Interviewer: The target is a helicase from Gordonia soli, with this sequence: MRELEARATEAALAGKRVAWFAPTLEIAARSLDEILDHLRASQVVRIRRSTSPRVEVIGGGSIAFASTRNPDAERGRSYDVACIDRADLIDEGRKRSIRFTVMAGEVHERRVAA

The starting nanobody, numbered sequentially along its chain, is: QVQLVESGGGLVQAGDSLRLSCAASGRTFIISHIAWFRQAPGKEREFVAAINWSGGSTYYADSVRGRFTISKDNAKNTVNLRMNSLKSEDTAIYYCAASIGLTVDDLEDDDEYYYWGQGTQVTVSS

The two are predicted to dock like this:
Amino acid sequence: MRELEARATEAALAGKRVAWFAPTLEIAARSLDEILDHLRASQVVRIRRSTSPRVEVIGGGSIAFASTRNPDAERGRSYDVACIDRADLIDEGRKRSIRFTVMAGEVHERRVAA
Amino acid sequence: QVQLVESGGGLVQAGDSLRLSCAASGRTFIISHIAWFRQAPGKEREFVAAINWSGGSTYYADSVRGRFTISKDNAKNTVNLRMNSLKSEDTAIYYCAASIGLTVDDLEDDDEYYYWGQGTQVTVSS
Repeated sequence: MRELEARATEAALAGKRVAWFAPTLEIAARSLDEILDHLRASQVVRIRRSTSPRVEVIGGGSIAFASTRNPDAERGRSYDVACIDRADLIDEGRKRSIRFTVMAGEVHERRVAA
Repeated sequence: QVQLVESGGGLVQAGDSLRLSCAASGRTFIISHIAWFRQAPGKEREFVAAINWSGGSTYYADSVRGRFTISKDNAKNTVNLRMNSLKSEDTAIYYCAASIGLTVDDLEDDDEYYYWGQGTQVTVSS
């Protein structure tokens, strides 16, 4: 099974808008650093520091990083793919709320204990 | 991925000069620009100066143009800010910040800079 990071970067490099959810902002920041390890420097267009940090890549794609504790920060944004790290740490209601809030077409999850 | 550490702050008198340093480490080849920002108590953080990491082009806020000089020491991966003719209005915490990637839309926008140092205090007494 492919790593969640590889799935996110492949989608972004194919021009898709990816939303990456982690349990905390601290974990999201570490996920961003790990995502950068899956990208060459020449593939990164820009990284914006905001309430929801975003890595923009060549070809128009992107990966936005958010906490599962505050998914409303992404309200109204349209995404092609959502990646949920540590999905077993959040209940189904919150996962459903995330899908509804970001309107993602694909959802991929990773558990802490696999 | 990139760590930034500022040094060189202190207490000086108006008219004095001071040199700040920003030491960059880690994956420094991904850096597009290094900038200095400053924040005085009760005010919003404001842009001071920036330098293109690879090309060396420099940019200054109007309030510091002609008084401050930003430069890069490639051998040490260090960006320096020489501050001459200091005024009380220059009193602030000075932060070093790094933008990442191929482009920057607005060098003066702090949202363009993902990695930040912890800051160094500069106090200018009259």

Designer: All structures and effects described here come from a prediction model rather than measurement, and real binding may differ.

Interviewer: Is complex formation favoured or disfavoured by G101P+D105T?

Designer: Strongly disfavoured, the model predicts. In the binder's CDR3 loop, Gly101 grazes target Val44, Val45 and Arg46, while Asp105 forms salt bridges with target Arg46 and Arg48. The variant cannot be placed reliably. Proline restricts the backbone and threonine removes a charge, so either could be responsible. The starting design remains the reference for comparison.

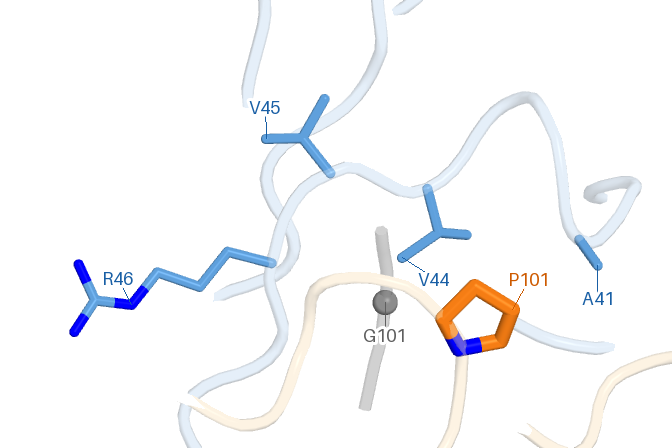
G101P near target Val44, Val45 and Arg46, with the old side chain gray, the new one orange and target residues blue. Here and below, any dashes link polar atoms that lie close in one sampled model; the text follows the consensus of the predictions, so the two can differ.

Interviewer: What does F29S do to affinity for the target?

Designer: It raises predicted affinity greatly, and this design becomes the reference. Phe29 in CDR1 rests against target Ala41, whereas serine makes no lasting contact. Binder Glu112 gains packing against target Arg48, but the contacts do not readily explain so large a gain.

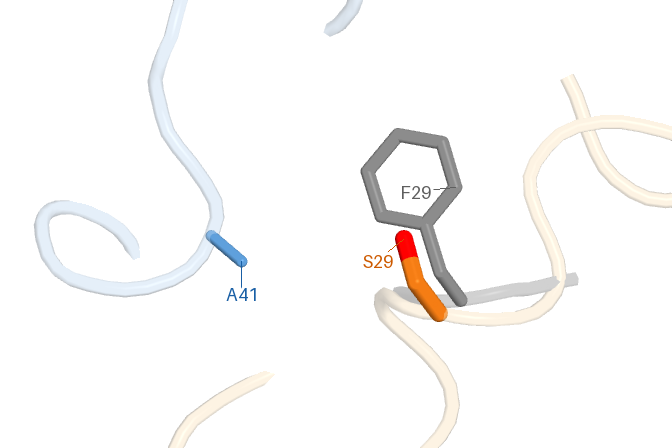
F29S beside target Ala41.

Interviewer: What does R27K do to binding?

Designer: Nothing notable; predicted binding holds steady, and the reference keeps arginine. Arg27 in CDR1 hydrogen-bonds to the backbone of target Leu36 and Leu39. Lysine bonds to the backbone of target Asp37 and Leu39 and lies against Leu36 and Asp37. Either long, positive donor seems to serve.

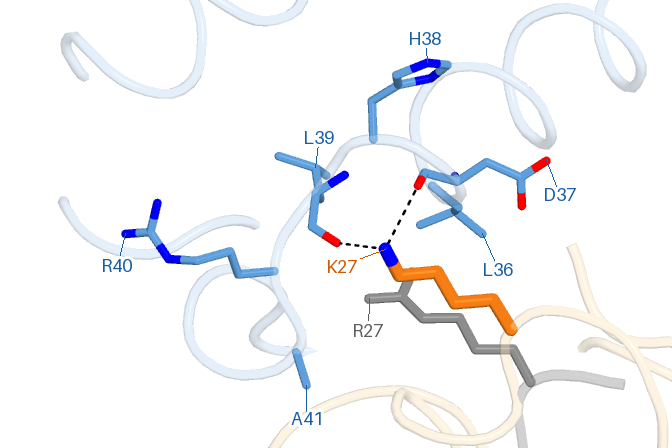
R27K with target Leu36, Asp37 and Leu39.

Interviewer: Does T103I favour or disfavour the complex?

Designer: It is predicted to disfavour it. Thr103 in CDR3 pairs backbone to backbone with target Val45 and adds a side-chain hydrogen bond to that backbone. Isoleucine keeps the pairing and packs against target Val45 and Arg46, but lacks the hydroxyl. Target Arg48 also switches salt-bridge partners, from binder Asp109 to Asp105.

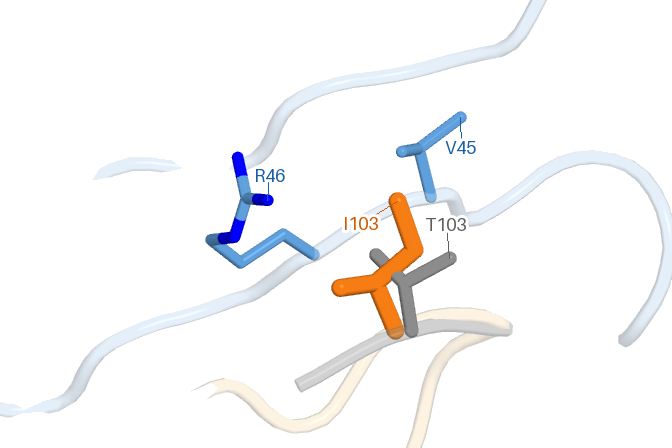
T103I beside target Val45 and Arg46.

Interviewer: How does G101W affect affinity?

Designer: It sharply reduces predicted affinity, leaving no dependable binding arrangement. Binder Gly101 lies close along the target strand from Val44 to Arg46, where there is probably no room for an indole ring.

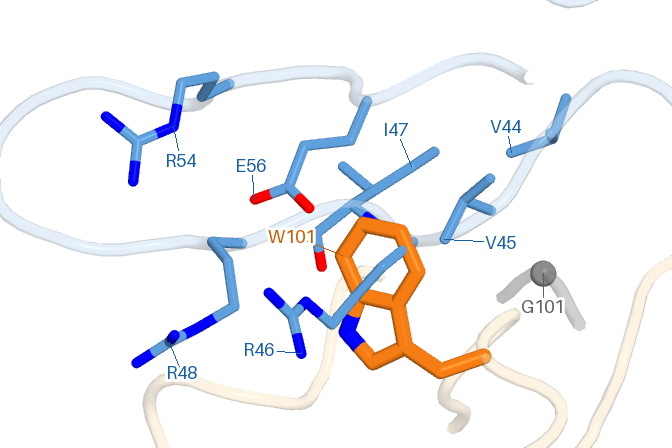
G101W laid onto the earlier design's pose, with target Val44 to Arg48.

Interviewer: What happens to binding with D105W?

Designer: It weakens in the model. Binder Asp105 trades its salt bridge with target Arg46 for tryptophan packing on the same residue. Binder Glu112 picks up a bridge to that arginine, which apparently does not compensate.

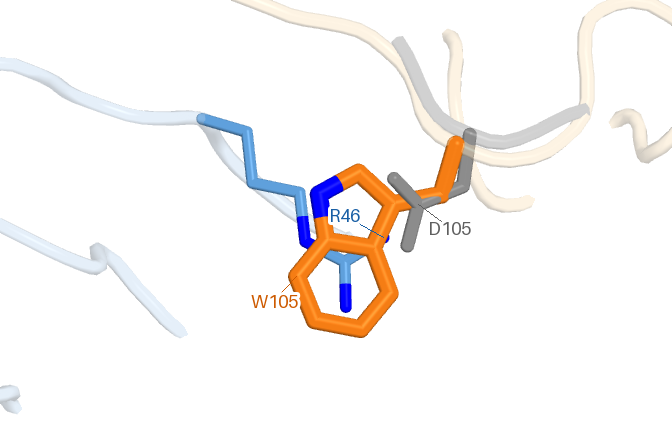
D105W beside target Arg46.

Interviewer: Is complex formation favoured or disfavoured by T103V?

Designer: Disfavoured, by prediction. Valine resembles threonine in shape, keeps the backbone pairing and contacts target Val45 and Arg46. As with isoleucine, however, the side-chain hydrogen bond goes, suggesting that branched hydrophobic bulk is a poor exchange for it.

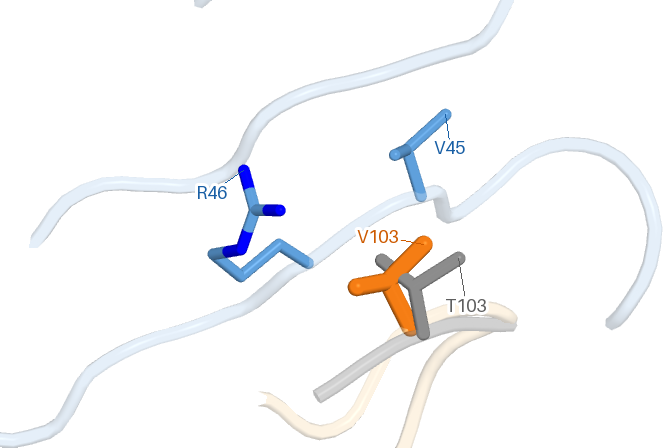
T103V beside target Val45 and Arg46.

Interviewer: What does G101S+T103I do to affinity?

Designer: It reduces computed affinity. Binder Ser101 presses on target Arg46, which glycine only brushed, and Ile103 again swaps a hydrogen bond for packing. T103I alone is also a loss, so serine brings no evident rescue.

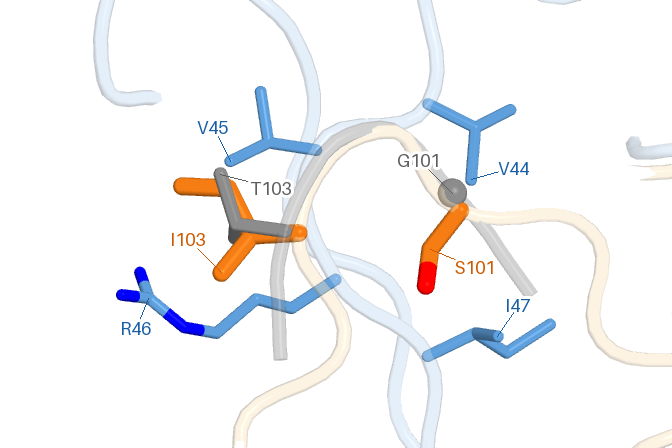
G101S+T103I along target Val44 to Ile47.

Interviewer: What does S29D+T103A do to binding?

Designer: It strengthens predicted binding, and both changes enter the reference. Binder Asp29 just reaches target Ala41, where serine had no stable contact. Binder Ala103 gives up the hydroxyl bond but keeps its backbone pairing with target Val45. Elsewhere, binder Asp105 gains a salt bridge to target Arg48, and binder Arg27 a bond to the backbone of target Asp37. A small residue may let the strands settle together, but neither change can be credited alone.

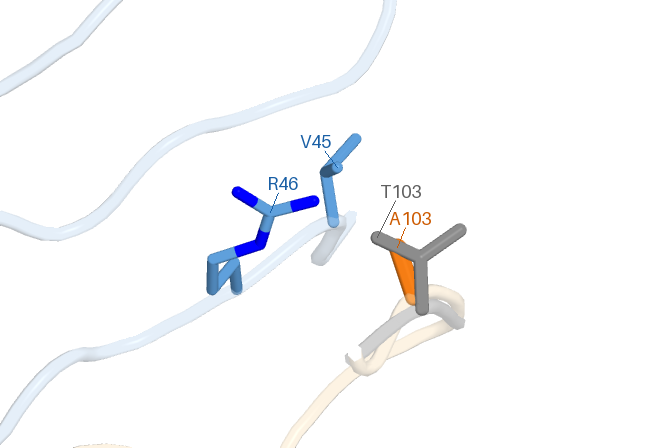
T103A beside target Val45 and Arg46.

Interviewer: Does G101S+A103V favour or disfavour the complex?

Designer: It heavily disfavours it in the model. Both new side chains meet target Arg46, and valine also meets Val45. Farther along, binder Asp111 loses its backbone pairing with target Arg49, and binder Tyr115 its hydrogen bond to target Asp33. The added bulk may displace the rest of the loop.

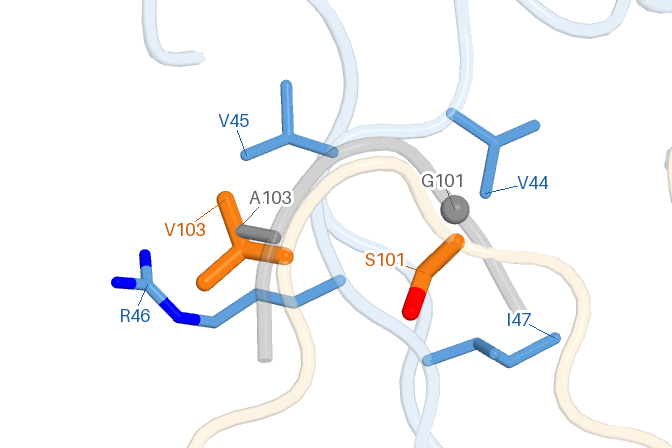
G101S+A103V along target Val44 to Ile47.

Interviewer: How does affinity respond to G101T+Y114E?

Designer: Predicted affinity falls steeply, and no convincing complex emerges. Binder Tyr114 sits against target Leu32, Ile47, Arg49 and Pro53, a largely hydrophobic patch that should suit an aromatic ring better than a carboxylate. Threonine may also crowd the strand beside binder position 101, so the blame cannot be divided.

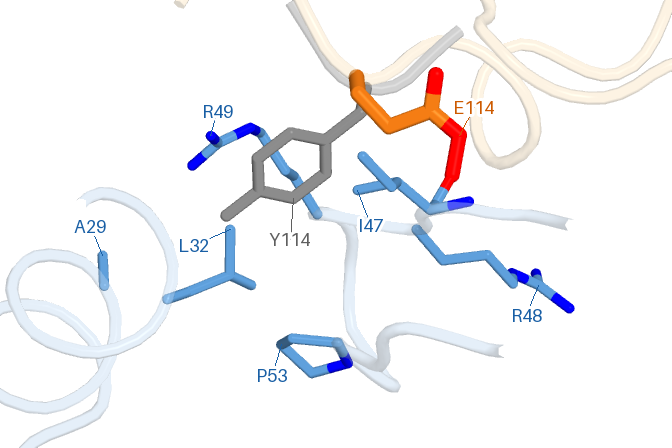
Y114E among target Leu32, Ile47, Arg49 and Pro53.

Interviewer: What does E112W do to binding?

Designer: It strengthens modelled binding and is carried into the reference. Glu112 in CDR3 forms a salt bridge with target Arg48, while tryptophan only skims that residue and Ile47. However, binder Asp109 now bridges to the arginine, and binder Ala103 settles against target Val45 and Arg46. The benefit may therefore come indirectly, through the loop's arrangement.

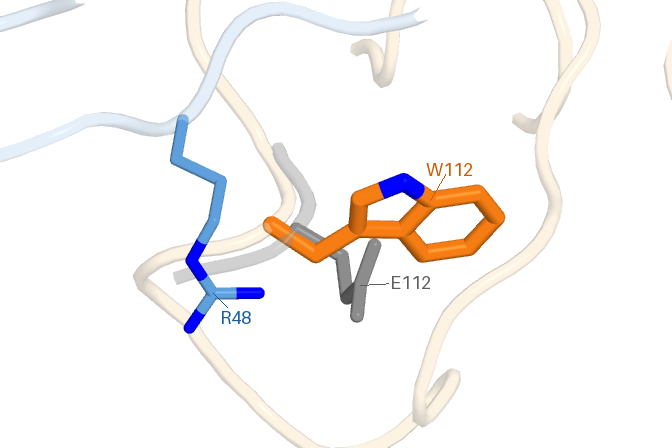
E112W beside target Arg48.

Interviewer: Is complex formation favoured or disfavoured by R27F+L102N?

Designer: Strongly disfavoured, according to the prediction. Phenylalanine touches target Leu36 and Asp37 but cannot make arginine's hydrogen bonds to the backbone there. Binder Asn102 keeps the backbone pairing with target Val44 and Val45, replacing leucine's packing on target Ser42 with a hydrogen bond. Losing arginine is a plausible cause, though both changes may contribute.

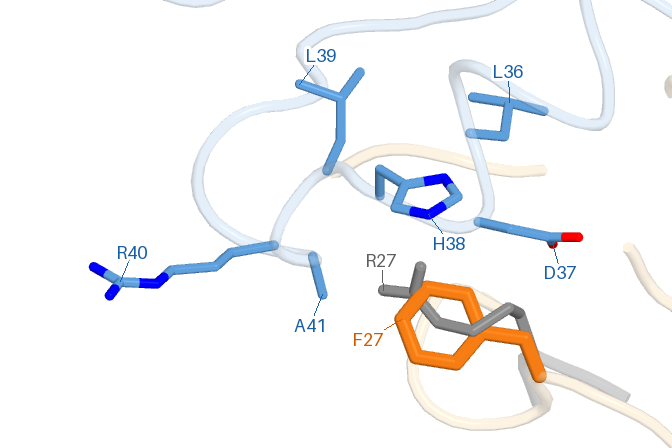
R27F with target Leu36, Asp37 and Leu39.

Interviewer: What does A103V+D105R do to affinity?

Designer: It greatly reduces expected affinity. Binder Asp105 pairs with target Arg46 and Arg48, whereas arginine puts a like charge near Arg46, probably repelling it. Valine keeps the backbone bond to target Val45 but loses alanine's packing, and binder Asp109 loses its salt bridge too. The two changes' shares are unresolved.

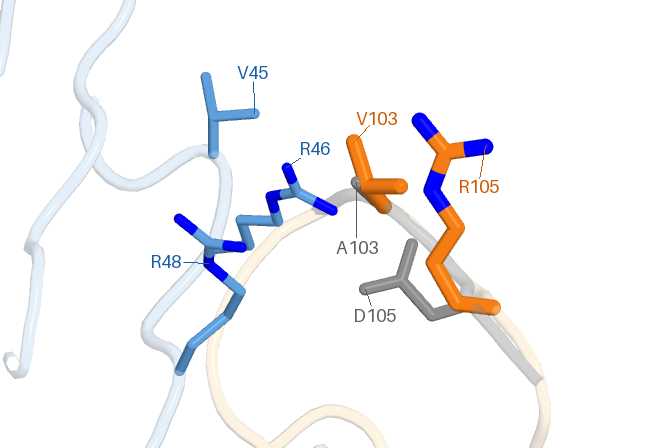
A103V+D105R with target Val45, Arg46 and Arg48.

Interviewer: What happens to binding with D29F+A103T?

Designer: Predicted binding becomes much weaker. These restore the starting residues: binder Phe29 leans on target Ala41, and binder Thr103 hydrogen-bonds to target Arg46 in place of alanine's packing. Binder Asp105 and Asp109 both lose their bridges to target Arg48. This fits the earlier benefit of removing phenylalanine, though threonine may play a part.

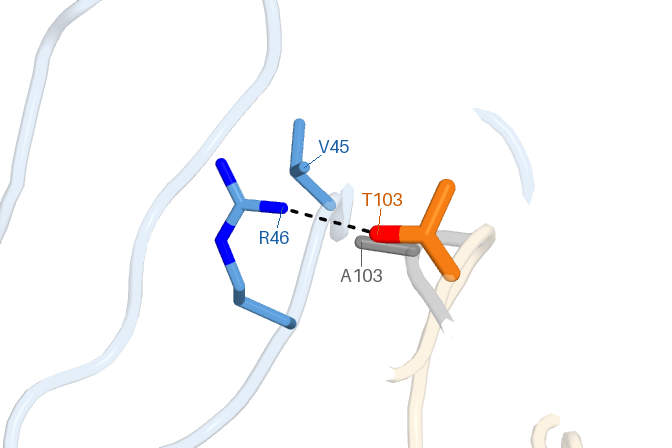
A103T beside target Val45 and Arg46.

Interviewer: Does R27E favour or disfavour the complex?

Designer: It is predicted to disfavour it severely, with no reliable placement. Binder Arg27 donates hydrogen bonds to the backbone of target Leu36, Asp37 and Leu39, at the end of a helix. Glutamate cannot donate these, and its charge is probably unwelcome near the carbonyls and that aspartate.

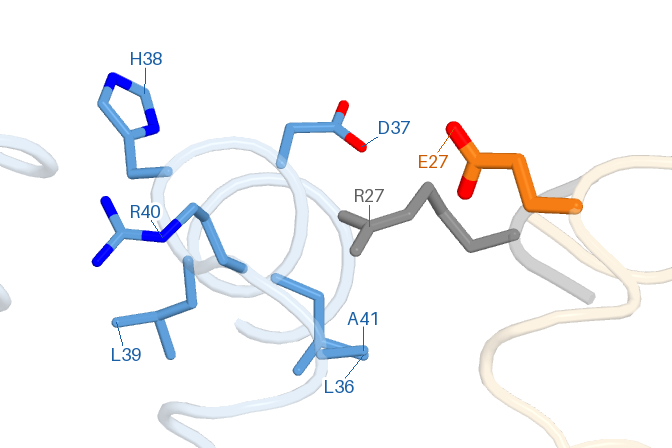
R27E with target Leu36, Asp37 and Leu39.

Interviewer: And what does R27D do to affinity?

Designer: It sharply reduces computed affinity, again without a trustworthy complex. Aspartate has glutamate's charge and less reach. Since lysine is tolerated, this helix end appears to want a positive donor.

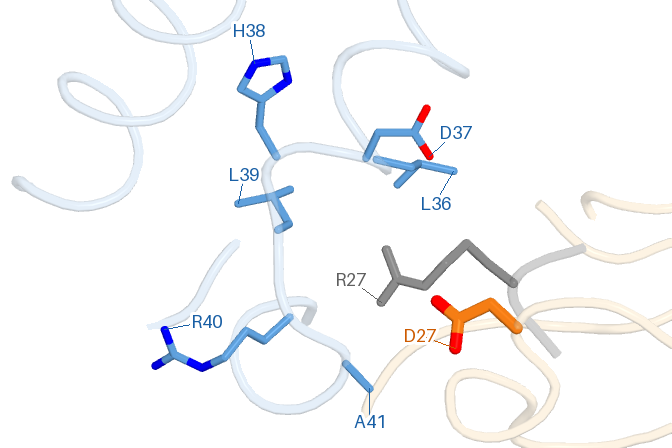
R27D with target Leu36, Asp37 and Leu39.

Interviewer: What does D105W do to binding in the current reference?

Designer: It weakens predicted binding here too. Tryptophan scarcely meets target Arg46, where aspartate bridged both Arg46 and Arg48. Binder Asp111 replaces Asp109 as a partner for target Arg48, apparently without making up the loss.

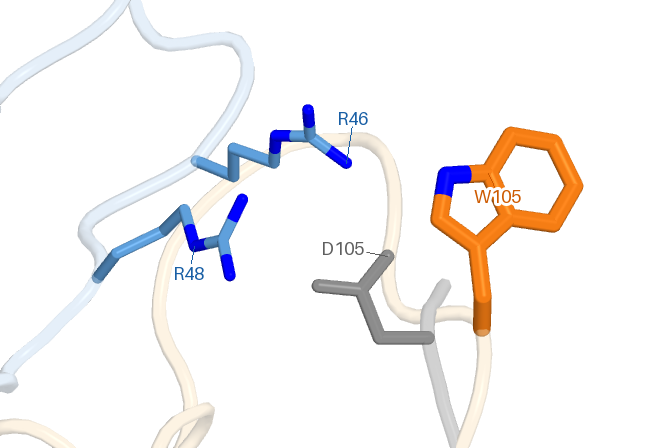
D105W beside target Arg46 and Arg48.

Interviewer: Which design is best overall?

Designer: The one carrying F29D+T103A+E112W, predicted to bind far better than the start, with a confidently modelled interface: QVQLVESGGGLVQAGDSLRLSCAASGRTDIISHIAWFRQAPGKEREFVAAINWSGGSTYYADSVRGRFTISKDNAKNTVNLRMNSLKSEDTAIYYCAASIGLAVDDLEDDDWYYYWGQGTQVTVSS

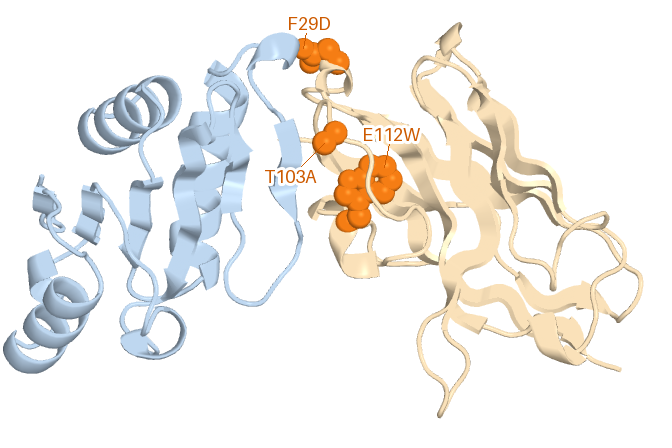
The whole final complex, with the target pale blue, the binder pale orange and side chains that differ from the start as orange spheres.

Interviewer: What does this target want from a binder?

Designer: The predictions favour a CDR3 that pairs with the target's backbone, through binder Leu102 and Ala103 at target Val44 and Val45, and binder Asp111 at target Arg49. They favour glycine at binder position 101, and alanine at 103 over branched hydrophobic residues. Binder Ile100 and Tyr114 cover the hydrophobic surface around target Ile47, although neither is changed alone.

Charge should complement each site: binder Asp105 and Asp109 face the target's strand arginines, while arginine or lysine at binder position 27 meets the helix end. On the binder, the predictions prefer serine or aspartate to phenylalanine at 29, and tryptophan to glutamate at 112, despite little direct contact. They argue against acids at 27, bulk at 101 and giving up the negative charge at 105.